# Designing a Minibinder Against an Immunoglobulin-like Domain

The target is an immunoglobulin-like domain-containing protein from Enterococcus faecium.

Target sequence: AGIAADGTVGPKTSATVQKNPVLELTTTIDKFTEGDVYAKGTAGKDATKVAIFVNGVQRRVAAVSNGKYSIYVNDLGLKAGDKFEIAGIAADGTIGAKISKKV

Starting binder sequence: MSLKEFVKKQLKMIKKMIEPFKDVKKVVAKYEKIENSKKNSPMAMYKAAKELTKKMIDIPQEKGDEKLVKKLHTAMKGLMAMMKLIKEEEQ

Folding the sequences together gives this model.
Amino acid sequence: AGIAADGTVGPKTSATVQKNPVLELTTTIDKFTEGDVYAKGTAGKDATKVAIFVNGVQRRVAAVSNGKYSIYVNDLGLKAGDKFEIAGIAADGTIGAKISKKV
Amino acid sequence: MSLKEFVKKQLKMIKKMIEPFKDVKKVVAKYEKIENSKKNSPMAMYKAAKELTKKMIDIPQEKGDEKLVKKLHTAMKGLMAMMKLIKEEEQ
Repeated sequence: AGIAADGTVGPKTSATVQKNPVLELTTTIDKFTEGDVYAKGTAGKDATKVAIFVNGVQRRVAAVSNGKYSIYVNDLGLKAGDKFEIAGIAADGTIGAKISKKV
Repeated sequence: MSLKEFVKKQLKMIKKMIEPFKDVKKVVAKYEKIENSKKNSPMAMYKAAKELTKKMIDIPQEKGDEKLVKKLHTAMKGLMAMMKLIKEEEQ
């Protein structure tokens, strides 16, 4: 019975080693048509805000509420055929992957 | 009422709508400076109000104040309609 360590191999890994956190920042973009006032969609649980990009330029930031966002775009001149991108932003400012939408 | 007076009233409405929000205090002050300028033609006032409204949308949008964003959008649409009238009168 010298191998009591057997059942106790409980990894006493008291979490002394932790994985780097992976932020859930992925967004979706609802159907969007030229003339729409808002771009809407969902954002991952770690996103507190989203940003909209047009031609690579960040144009606006909107708060995320209950996993959803609604960002004003009526002043951005989006026309049929244009593309814009939405990315989630974590509380620490980390910007997630840009998700593209064609108008 | 003249077109100039109508535009001034619309700009005053926008100013009062946004005035309670201290985060936009500097933008409101810039608008007031233009409004008090001797070069306050209807077109100049419209451009100032449009710029003011656009710059102010960013602040409440980032803070999640959807009600204020909606009010600012409504004001912007009203100003765009007045722009058409101003252009038609100046032709």

All structures and binding effects below are computed, not measured, and any of them could be wrong.

## 1. p.Val69Trp

The first variant changes Val69, in helix 4 of the binder. In the starting design, which is the first incumbent, this small hydrophobic side chain packs against the target's Tyr38 and Tyr72. The replacement is also hydrophobic, but much larger and aromatic.

The model says p.Val69Trp greatly weakens the interface with the target, so the incumbent stays. No dependable bound arrangement emerges, and new contacts cannot be read. Tryptophan is probably too bulky for the space that valine fills between the binder and the two tyrosines.

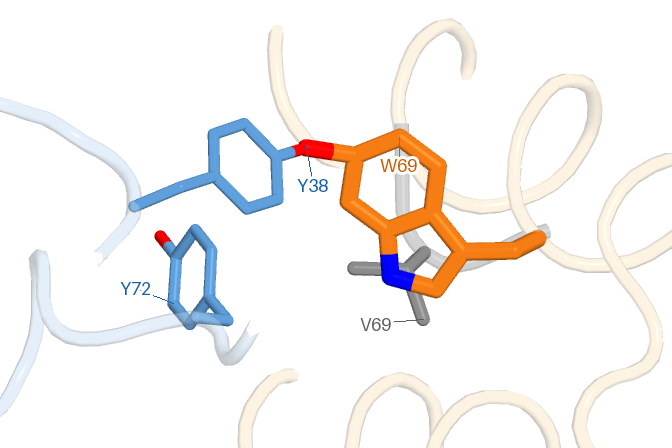
Close-up of p.Val69Trp with target residues Tyr38 and Tyr72; the old side chain is gray, the new one orange and the target's residues blue. Only one of the repeated predictions is pictured each time, with dashes for its possible hydrogen bonds; the text follows the consensus of the predictions, so the two can differ.

## 2. p.Ile57Asp

Ile57 sits in helix 3 of the binder, where it packs on the target's Arg60 and Tyr72. The replacement is shorter and carries a negative charge.

When p.Ile57Asp is introduced into the incumbent, predicted binding to the target declines sharply, and the replacement is dropped. The modelled complex is too uncertain to show what Asp57 would touch. A likely reason is that a charged group gives up the hydrophobic packing isoleucine offers Tyr72, and that Arg60's opposite charge does not make up for it.

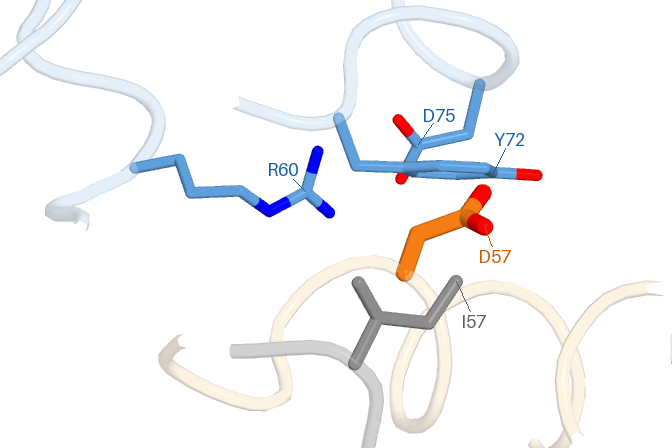
Close-up of p.Ile57Asp, the variant laid onto the earlier design's pose, with target residues Arg60, Tyr72 and Asp75.

## 3. p.Asp58Tyr and p.Gln61Val

This variant carries two replacements in helix 3. Asp58 forms a salt bridge with the target's Arg60. Gln61 packs on Arg60, Ala62 and Ile71, its side chain hydrogen-bonds to the backbone of Ser70 and Tyr72, and its own backbone pairs with that of Ala63. Tyrosine has no negative charge, and valine has no amide.

For binding to the target, the pair is predicted to be severely harmful, and the incumbent is unchanged. The variant has no trustworthy placement on the target. Losing both the charge and the amide is a plausible cause, but the two effects cannot be separated here.

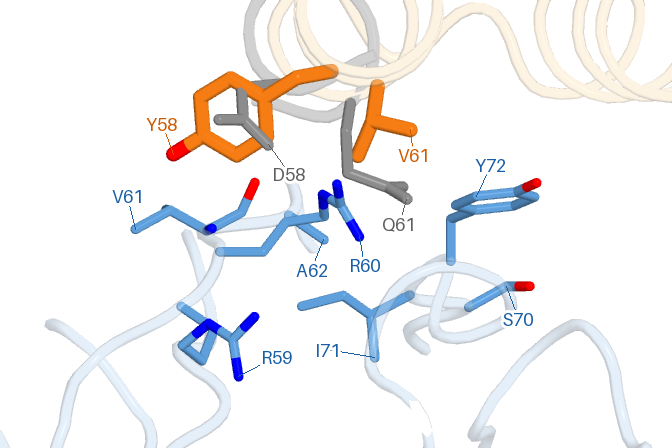
Close-up of p.Asp58Tyr and p.Gln61Val, the variant laid onto the earlier design's pose, with target residues Arg59, Arg60, Val61, Ala62, Ser70, Ile71 and Tyr72.

## 4. p.Asp58Glu

Here Asp58, the salt-bridge partner of the target's Arg60, is replaced alone. Glutamate keeps the negative charge but is one carbon longer.

Modelling suggests that, upon p.Asp58Glu, the binder loses a great deal of affinity for the target. The incumbent remains. Once more the computed pose is too unsure for contacts to be assigned. Since the charge is the same, the extra length is the likeliest problem: the acid may have to sit at one particular distance from Arg60.

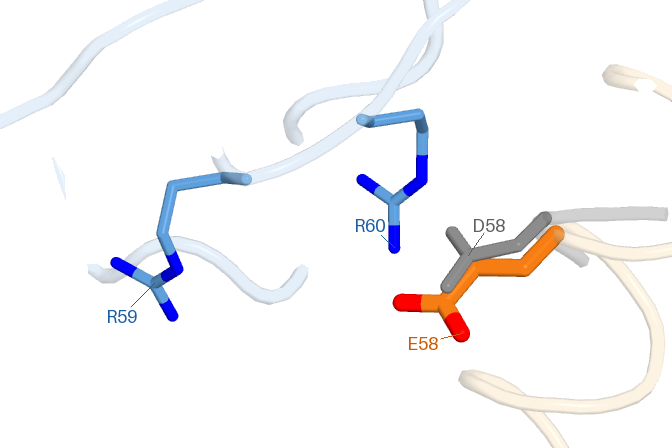
Close-up of p.Asp58Glu with target residues Arg59 and Arg60.

## 5. p.Ile57Glu and p.His73Phe

Two helices change together. In helix 3, Ile57 packs on the target's Arg60 and Tyr72, and glutamate would bring a charge there. In helix 4, His73 packs on Val37, Tyr72 and Asn74 and hydrogen-bonds to Tyr72. Phenylalanine keeps an aromatic ring but cannot form that bond.

The model says this pair greatly weakens the interface with the target, so neither replacement is kept. The prediction does not settle on a binding mode. An acid at position 57 also fared badly as aspartate, which may be enough to explain the result, so the share due to Phe73 stays unknown.

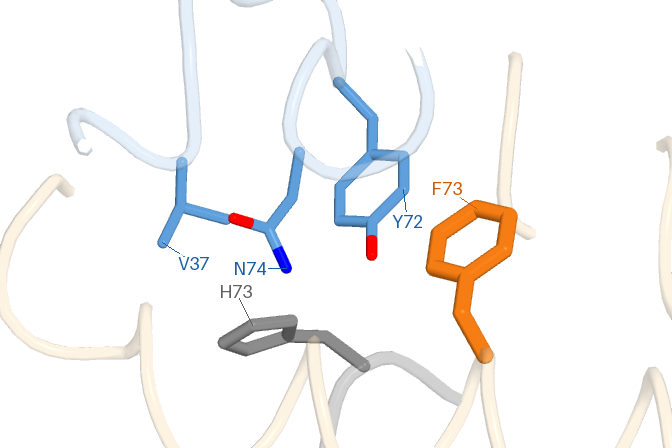
Close-up of p.His73Phe with target residues Val37, Tyr72 and Asn74.

## 6. p.Ile57Arg

Ile57, which packs on the target's Arg60 and Tyr72, now becomes a long, positively charged residue.

When p.Ile57Arg is introduced into the incumbent, predicted binding to the target drops steeply, and the incumbent stands. No bound structure can be relied on, so Arg57 has no contacts to report. Arginine would place a positive charge near the target's own Arg60 and also lose isoleucine's purely hydrophobic surface, and either could be the cause.

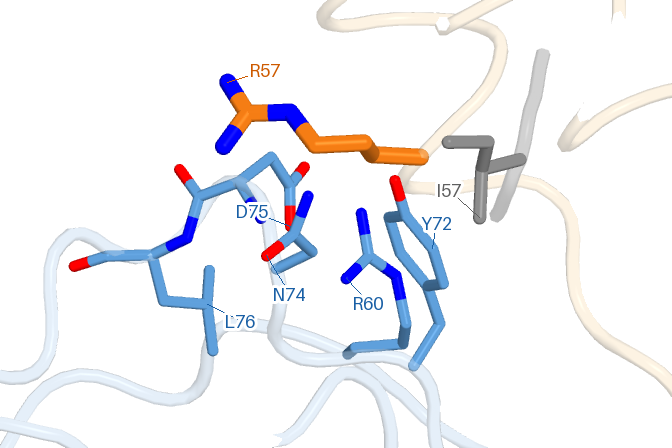
Close-up of p.Ile57Arg, the variant laid onto the earlier design's pose, with target residues Arg60, Tyr72, Asn74, Asp75 and Leu76.

## 7. p.Ile57Thr

The same isoleucine, still facing Arg60 and Tyr72 of the target, is replaced by an uncharged residue. Threonine is branched like isoleucine, but smaller and more polar.

For binding to the target, p.Ile57Thr is predicted to be strongly harmful, and it is not carried forward. The model again fails to commit to a pose. With no charge to blame, the likely reason is the loss of hydrophobic bulk.

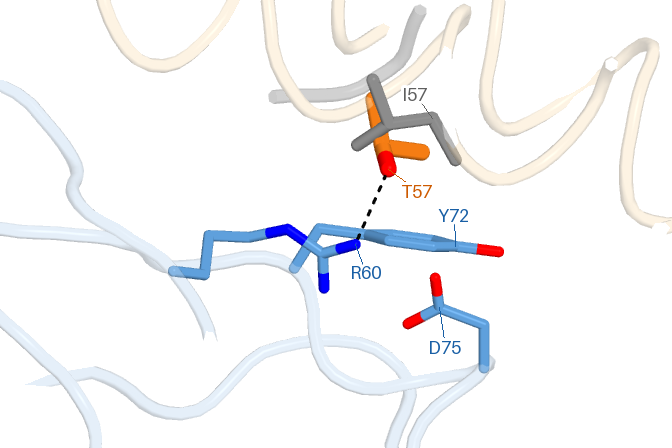
Close-up of p.Ile57Thr with target residues Arg60, Tyr72 and Asp75.

## 8. p.Lys54Pro

Lys54 lies in helix 3 and packs on Asp75, in a loop of the target. Proline removes the positive charge and most of the side chain's length.

Modelling suggests that, upon p.Lys54Pro, the binder roughly retains its affinity for the target. Without a gain, the incumbent keeps Lys54. Pro54 still packs on Asp75, which suggests that lysine's charge contributes little at this spot.

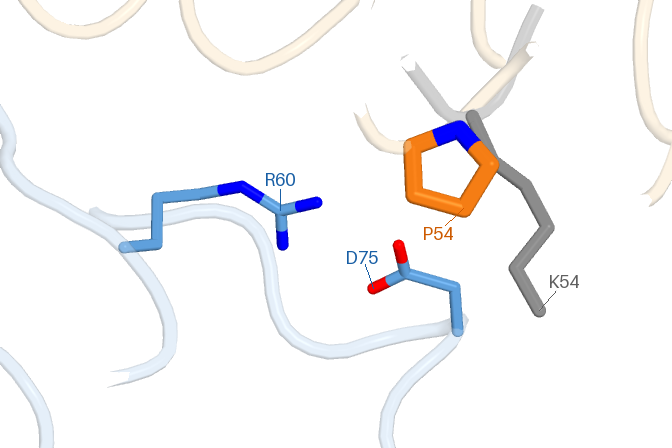
Close-up of p.Lys54Pro with target residues Arg60 and Asp75.

## 9. p.Lys63Asn and p.Val69Ala

Lys63, in helix 3, makes only a marginal contact with the target's Ala63. Val69, in helix 4, packs on Tyr38 and Tyr72. Asparagine is shorter and uncharged, and alanine is smaller than valine.

The model says the pair weakens the interface with the target, and the incumbent stays. Neither new residue holds a steady contact. His73 moves its hydrogen bond from Tyr72 to Tyr38 and packs there, but leaves Val37, while Gln61 no longer packs on Arg60. Alanine is probably too small to fill valine's place, although Asn63 may contribute.

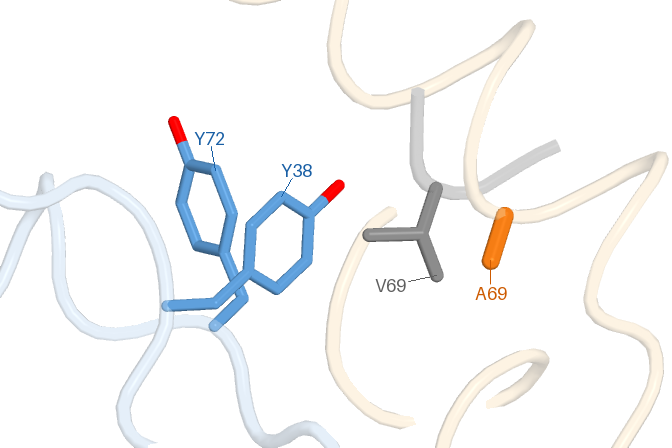
Close-up of p.Val69Ala with target residues Tyr38 and Tyr72.

## 10. p.Lys54Ser

Position 54 is tried again, with Lys54 packing on the target's Asp75. Serine is small and uncharged, and has a hydroxyl group.

When p.Lys54Ser is introduced into the incumbent, predicted binding to the target improves. This variant becomes the new incumbent, and Ser54 is carried forward. The serine side chain hydrogen-bonds to Asp75, the backbone at position 54 hydrogen-bonds to Arg60, and Met80 in helix 4 now packs on Asn74. The likely advantage is a small polar group that can bond with the acid.

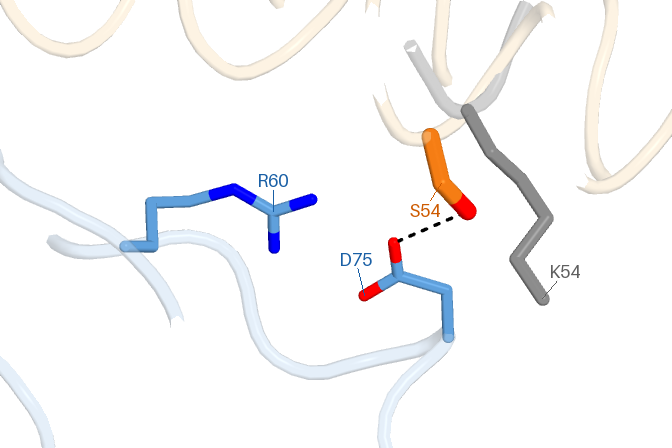
Close-up of p.Lys54Ser with target residues Arg60 and Asp75.

## 11. p.Leu79Glu

Leu79 is in helix 4 and has no steady contact with the target. The replacement exchanges a hydrophobic residue for a negatively charged one.

For binding to the target, p.Leu79Glu is predicted to be about neutral, so the incumbent is kept. Glu79 does not touch the target either, which fits the small effect. The neighbouring Met80 loses its packing on Asn74, hinting that this contact adds little by itself.

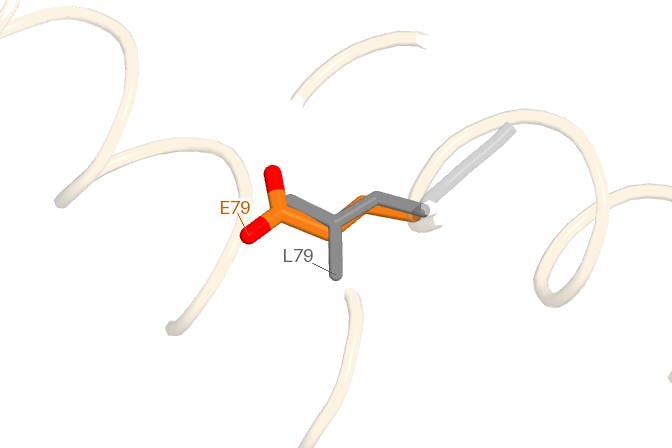
Close-up of p.Leu79Glu, with no target residue close enough to be drawn.

## 12. p.Glu62Leu

Glu62, in helix 3, forms a salt bridge with the target's Lys49 and packs on Lys49 and Val61. Its backbone also pairs with that of Val61. Leucine is of similar size but has no charge.

Modelling suggests that, upon p.Glu62Leu, the binder loses much of its affinity for the target, and the incumbent is retained. The complex is not predicted firmly enough to list contacts. The probable cause is that Lys49 loses its negatively charged partner.

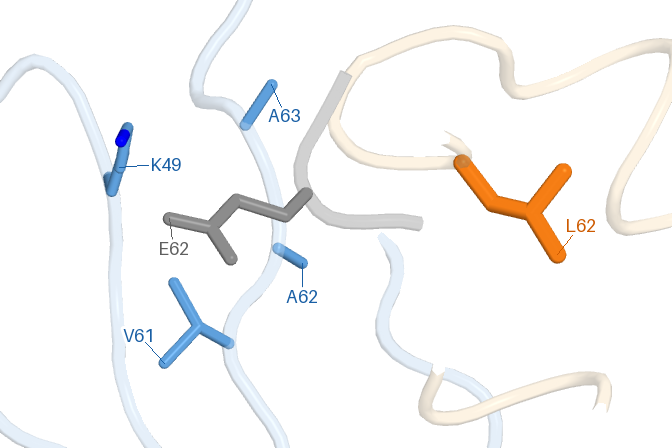
Close-up of p.Glu62Leu, the variant laid onto the earlier design's pose, with target residues Lys49, Val61, Ala62 and Ala63.

## 13. p.Ser54Tyr

Ser54 now hydrogen-bonds to Asp75 through its side chain and to Arg60 through its backbone. Tyrosine also has a hydroxyl group, but at the end of a large aromatic ring.

The model says p.Ser54Tyr weakens the interface with the target, and Ser54 stays. Tyr54 packs on Tyr72 and Asp75, but both hydrogen bonds disappear, Ile57 no longer packs on Arg60, and Met80 leaves Asn74. The ring's bulk probably disturbs its surroundings more than its added packing repays.

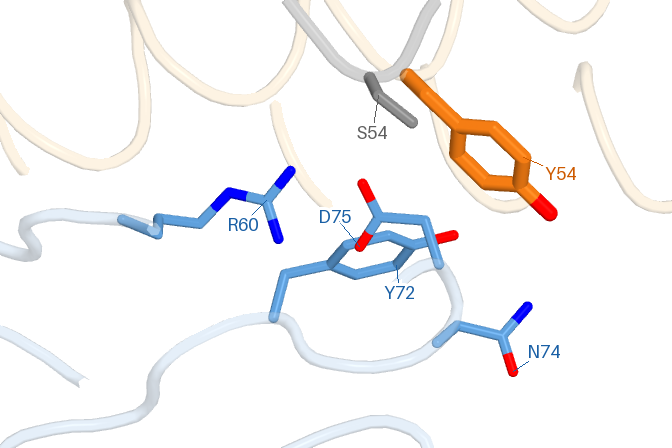
Close-up of p.Ser54Tyr with target residues Arg60, Tyr72, Asn74 and Asp75.

## 14. p.Ser54His

The same serine, bonded to Asp75 and Arg60, is replaced by histidine, a mid-sized aromatic residue that can also form hydrogen bonds.

When p.Ser54His is introduced into the incumbent, predicted binding to the target declines, and the replacement is set aside. His54 keeps both hydrogen bonds, and the only listed loss is Met80's packing on Asn74. That same loss accompanies the neutral p.Leu79Glu, so the contacts do not really explain this result.

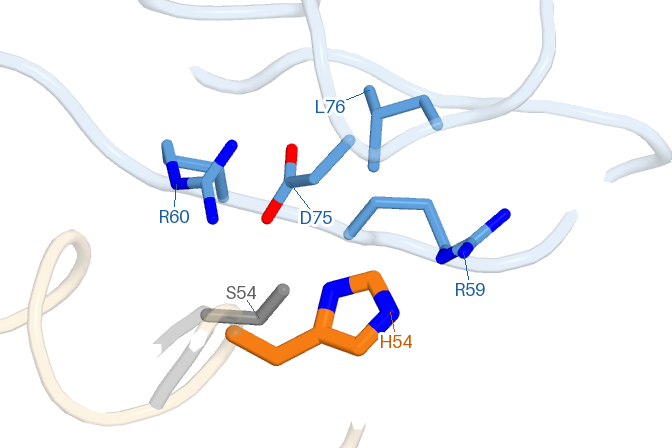
Close-up of p.Ser54His with target residues Arg59, Arg60, Asp75 and Leu76.

## 15. p.Ile18Leu and p.Lys30Glu

Both replacements lie away from the target: Ile18 in helix 1 and Lys30 in helix 2, neither with a steady contact. The first exchanges two hydrophobic residues of equal size, and the second reverses a charge.

For binding to the target, the pair is predicted to be beneficial. Both replacements are carried forward in a new incumbent. No contact with the target changes, so the interface offers no explanation. An indirect effect through the binder's own fold is possible, but which replacement matters is unknown.

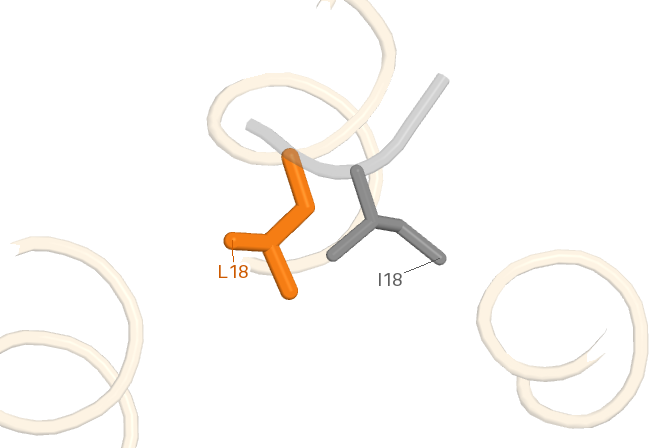
Close-up of p.Ile18Leu, the old binder laid onto the new pose, with no target residue close enough to be drawn.

## 16. p.Ser54Gln and p.Ile57Trp

Two helix 3 positions change at once. Ser54 bonds to Asp75 and Arg60, and glutamine is a longer polar residue. Ile57 packs on Arg60 and Tyr72, and tryptophan is hydrophobic but far larger.

Modelling suggests that, upon these replacements, the binder loses most of its affinity for the target, and the incumbent holds. The model offers no pose worth interpreting. Excess size at one or both positions is a reasonable suspicion, but the variant cannot tell them apart.

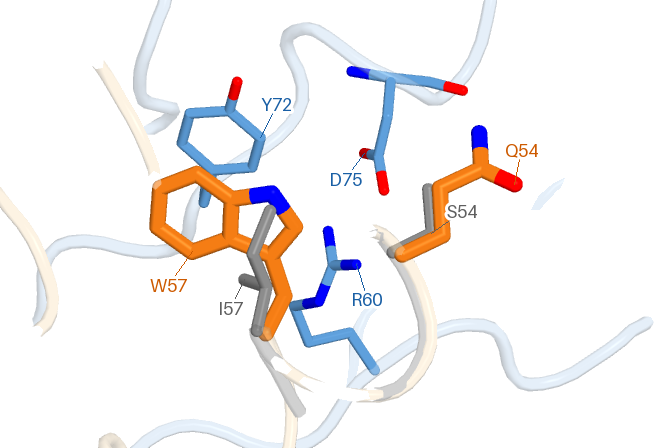
Close-up of p.Ser54Gln and p.Ile57Trp, the variant laid onto the earlier design's pose, with target residues Arg60, Tyr72 and Asp75.

## 17. p.His73Trp

His73, in helix 4, packs on the target's Val37, Tyr72 and Asn74 and hydrogen-bonds to Tyr72. Tryptophan is aromatic too, but larger.

The model says p.His73Trp greatly weakens the interface with the target, so His73 remains. Where Trp73 would settle is left unresolved. The larger ring probably does not fit where histidine packs.

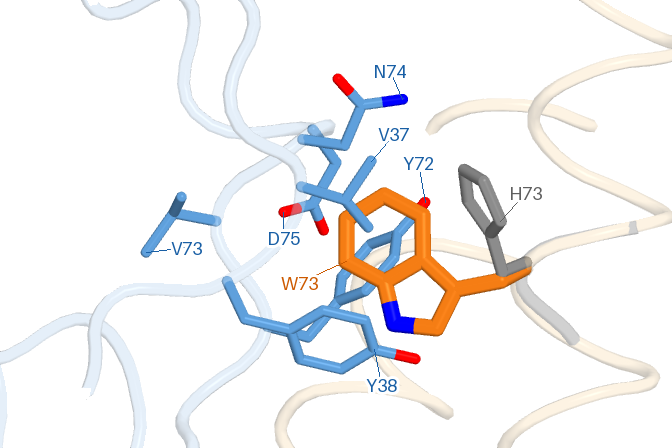
Close-up of p.His73Trp, the variant laid onto the earlier design's pose, with target residues Val37, Tyr38, Tyr72, Val73, Asn74 and Asp75.

## 18. p.Asp58Ser and p.Met80Phe

Asp58, in helix 3, forms the salt bridge with Arg60, and Met80, in helix 4, packs on Asn74. Serine is polar but uncharged, and phenylalanine exchanges a flexible chain for a rigid ring.

When the two are introduced into the incumbent, predicted binding to the target falls dramatically, and neither is kept. Ser58 still hydrogen-bonds to Arg60, but Phe80 has no steady contact. Ser54 gains packing on Asp75, while Ile57 loses Arg60 and His73 loses Asn74. The missing charge at position 58 is a likely contributor, though Phe80 may share the blame.

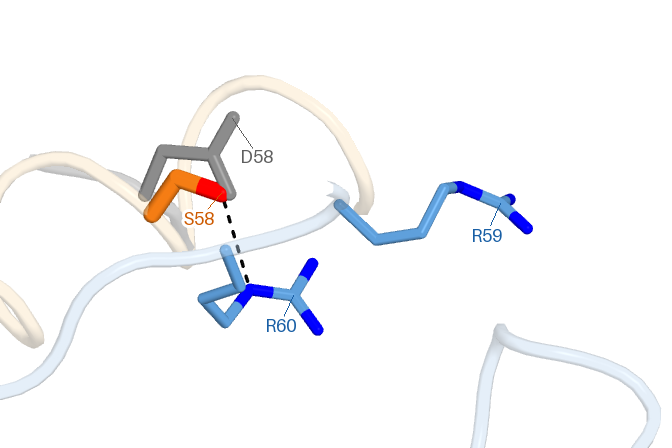
Close-up of p.Asp58Ser with target residues Arg59 and Arg60.

## 19. p.Gly64Arg

Gly64 lies in the loop after helix 3 and only grazes the target's Ala63. Arginine brings a long, charged side chain to a position that had none.

For binding to the target, p.Gly64Arg is predicted to be severely harmful, and the incumbent is unchanged. The pose is too doubtful to place Arg64. There is probably little room for a large side chain so close to the target.

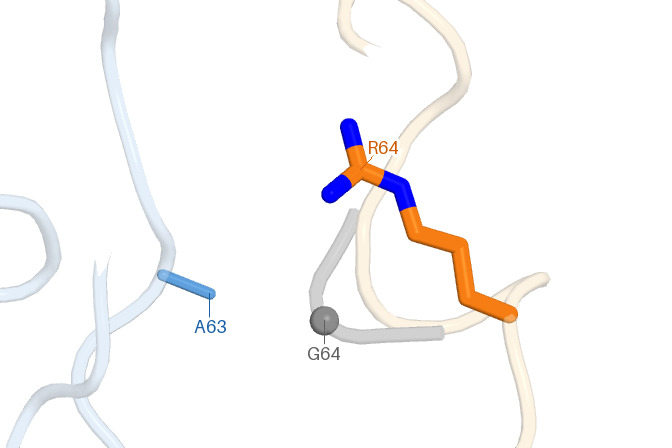
Close-up of p.Gly64Arg, the variant laid onto the earlier design's pose, with target residue Ala63.

## The final design

The best design is the incumbent from the fifteenth variant. It carries p.Lys54Ser, p.Ile18Leu and p.Lys30Glu, and is predicted to bind far better than the start.

Final binder sequence: MSLKEFVKKQLKMIKKMLEPFKDVKKVVAEYEKIENSKKNSPMAMYKAAKELTSKMIDIPQEKGDEKLVKKLHTAMKGLMAMMKLIKEEEQ

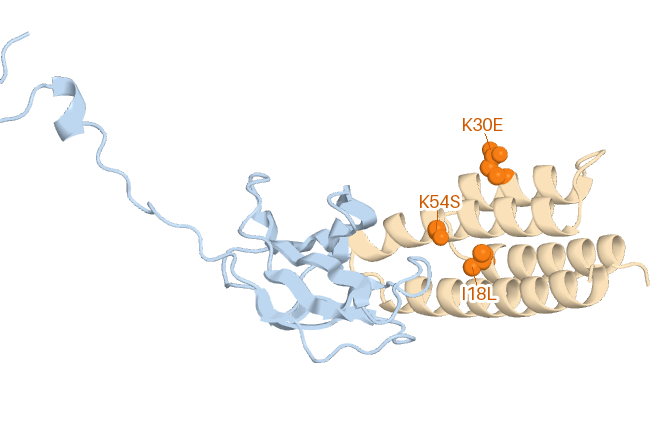
The whole final complex, with the target pale blue, the binder pale orange, and the side chains that differ from the start as orange spheres.

## What this target wants from a binder

The predictions favor a binder that meets the target with helices 3 and 4. Position 57 calls for a mid-sized hydrophobic residue against Arg60 and Tyr72: acids, arginine and threonine all fare badly, as does tryptophan, though that one is tested only beside Gln54. Position 58 favors aspartate for Arg60, since even glutamate fails. Position 62 favors an acid facing Lys49. Gln61 makes many contacts, but it is tested only together with Asp58, so its own weight is uncertain.

In helix 4, position 69 favors valine between Tyr38 and Tyr72. Tryptophan is clearly too much, and alanine seems too little, though it is tested only with Asn63. Position 73 favors histidine over tryptophan, while phenylalanine lacks a clean test.

Position 54, near Asp75, is more tolerant and does best with a small hydroxyl-bearing residue. Proline matches lysine there, whereas tyrosine and histidine fall behind serine. The things to avoid are bulk at tight positions, including the loop glycine at 64, and the loss of a charge that pairs with Arg60 or Lys49. Finally, the gain from positions 18 and 30 is a reminder that residues far from the target can matter in the predictions, even when the contacts do not say why.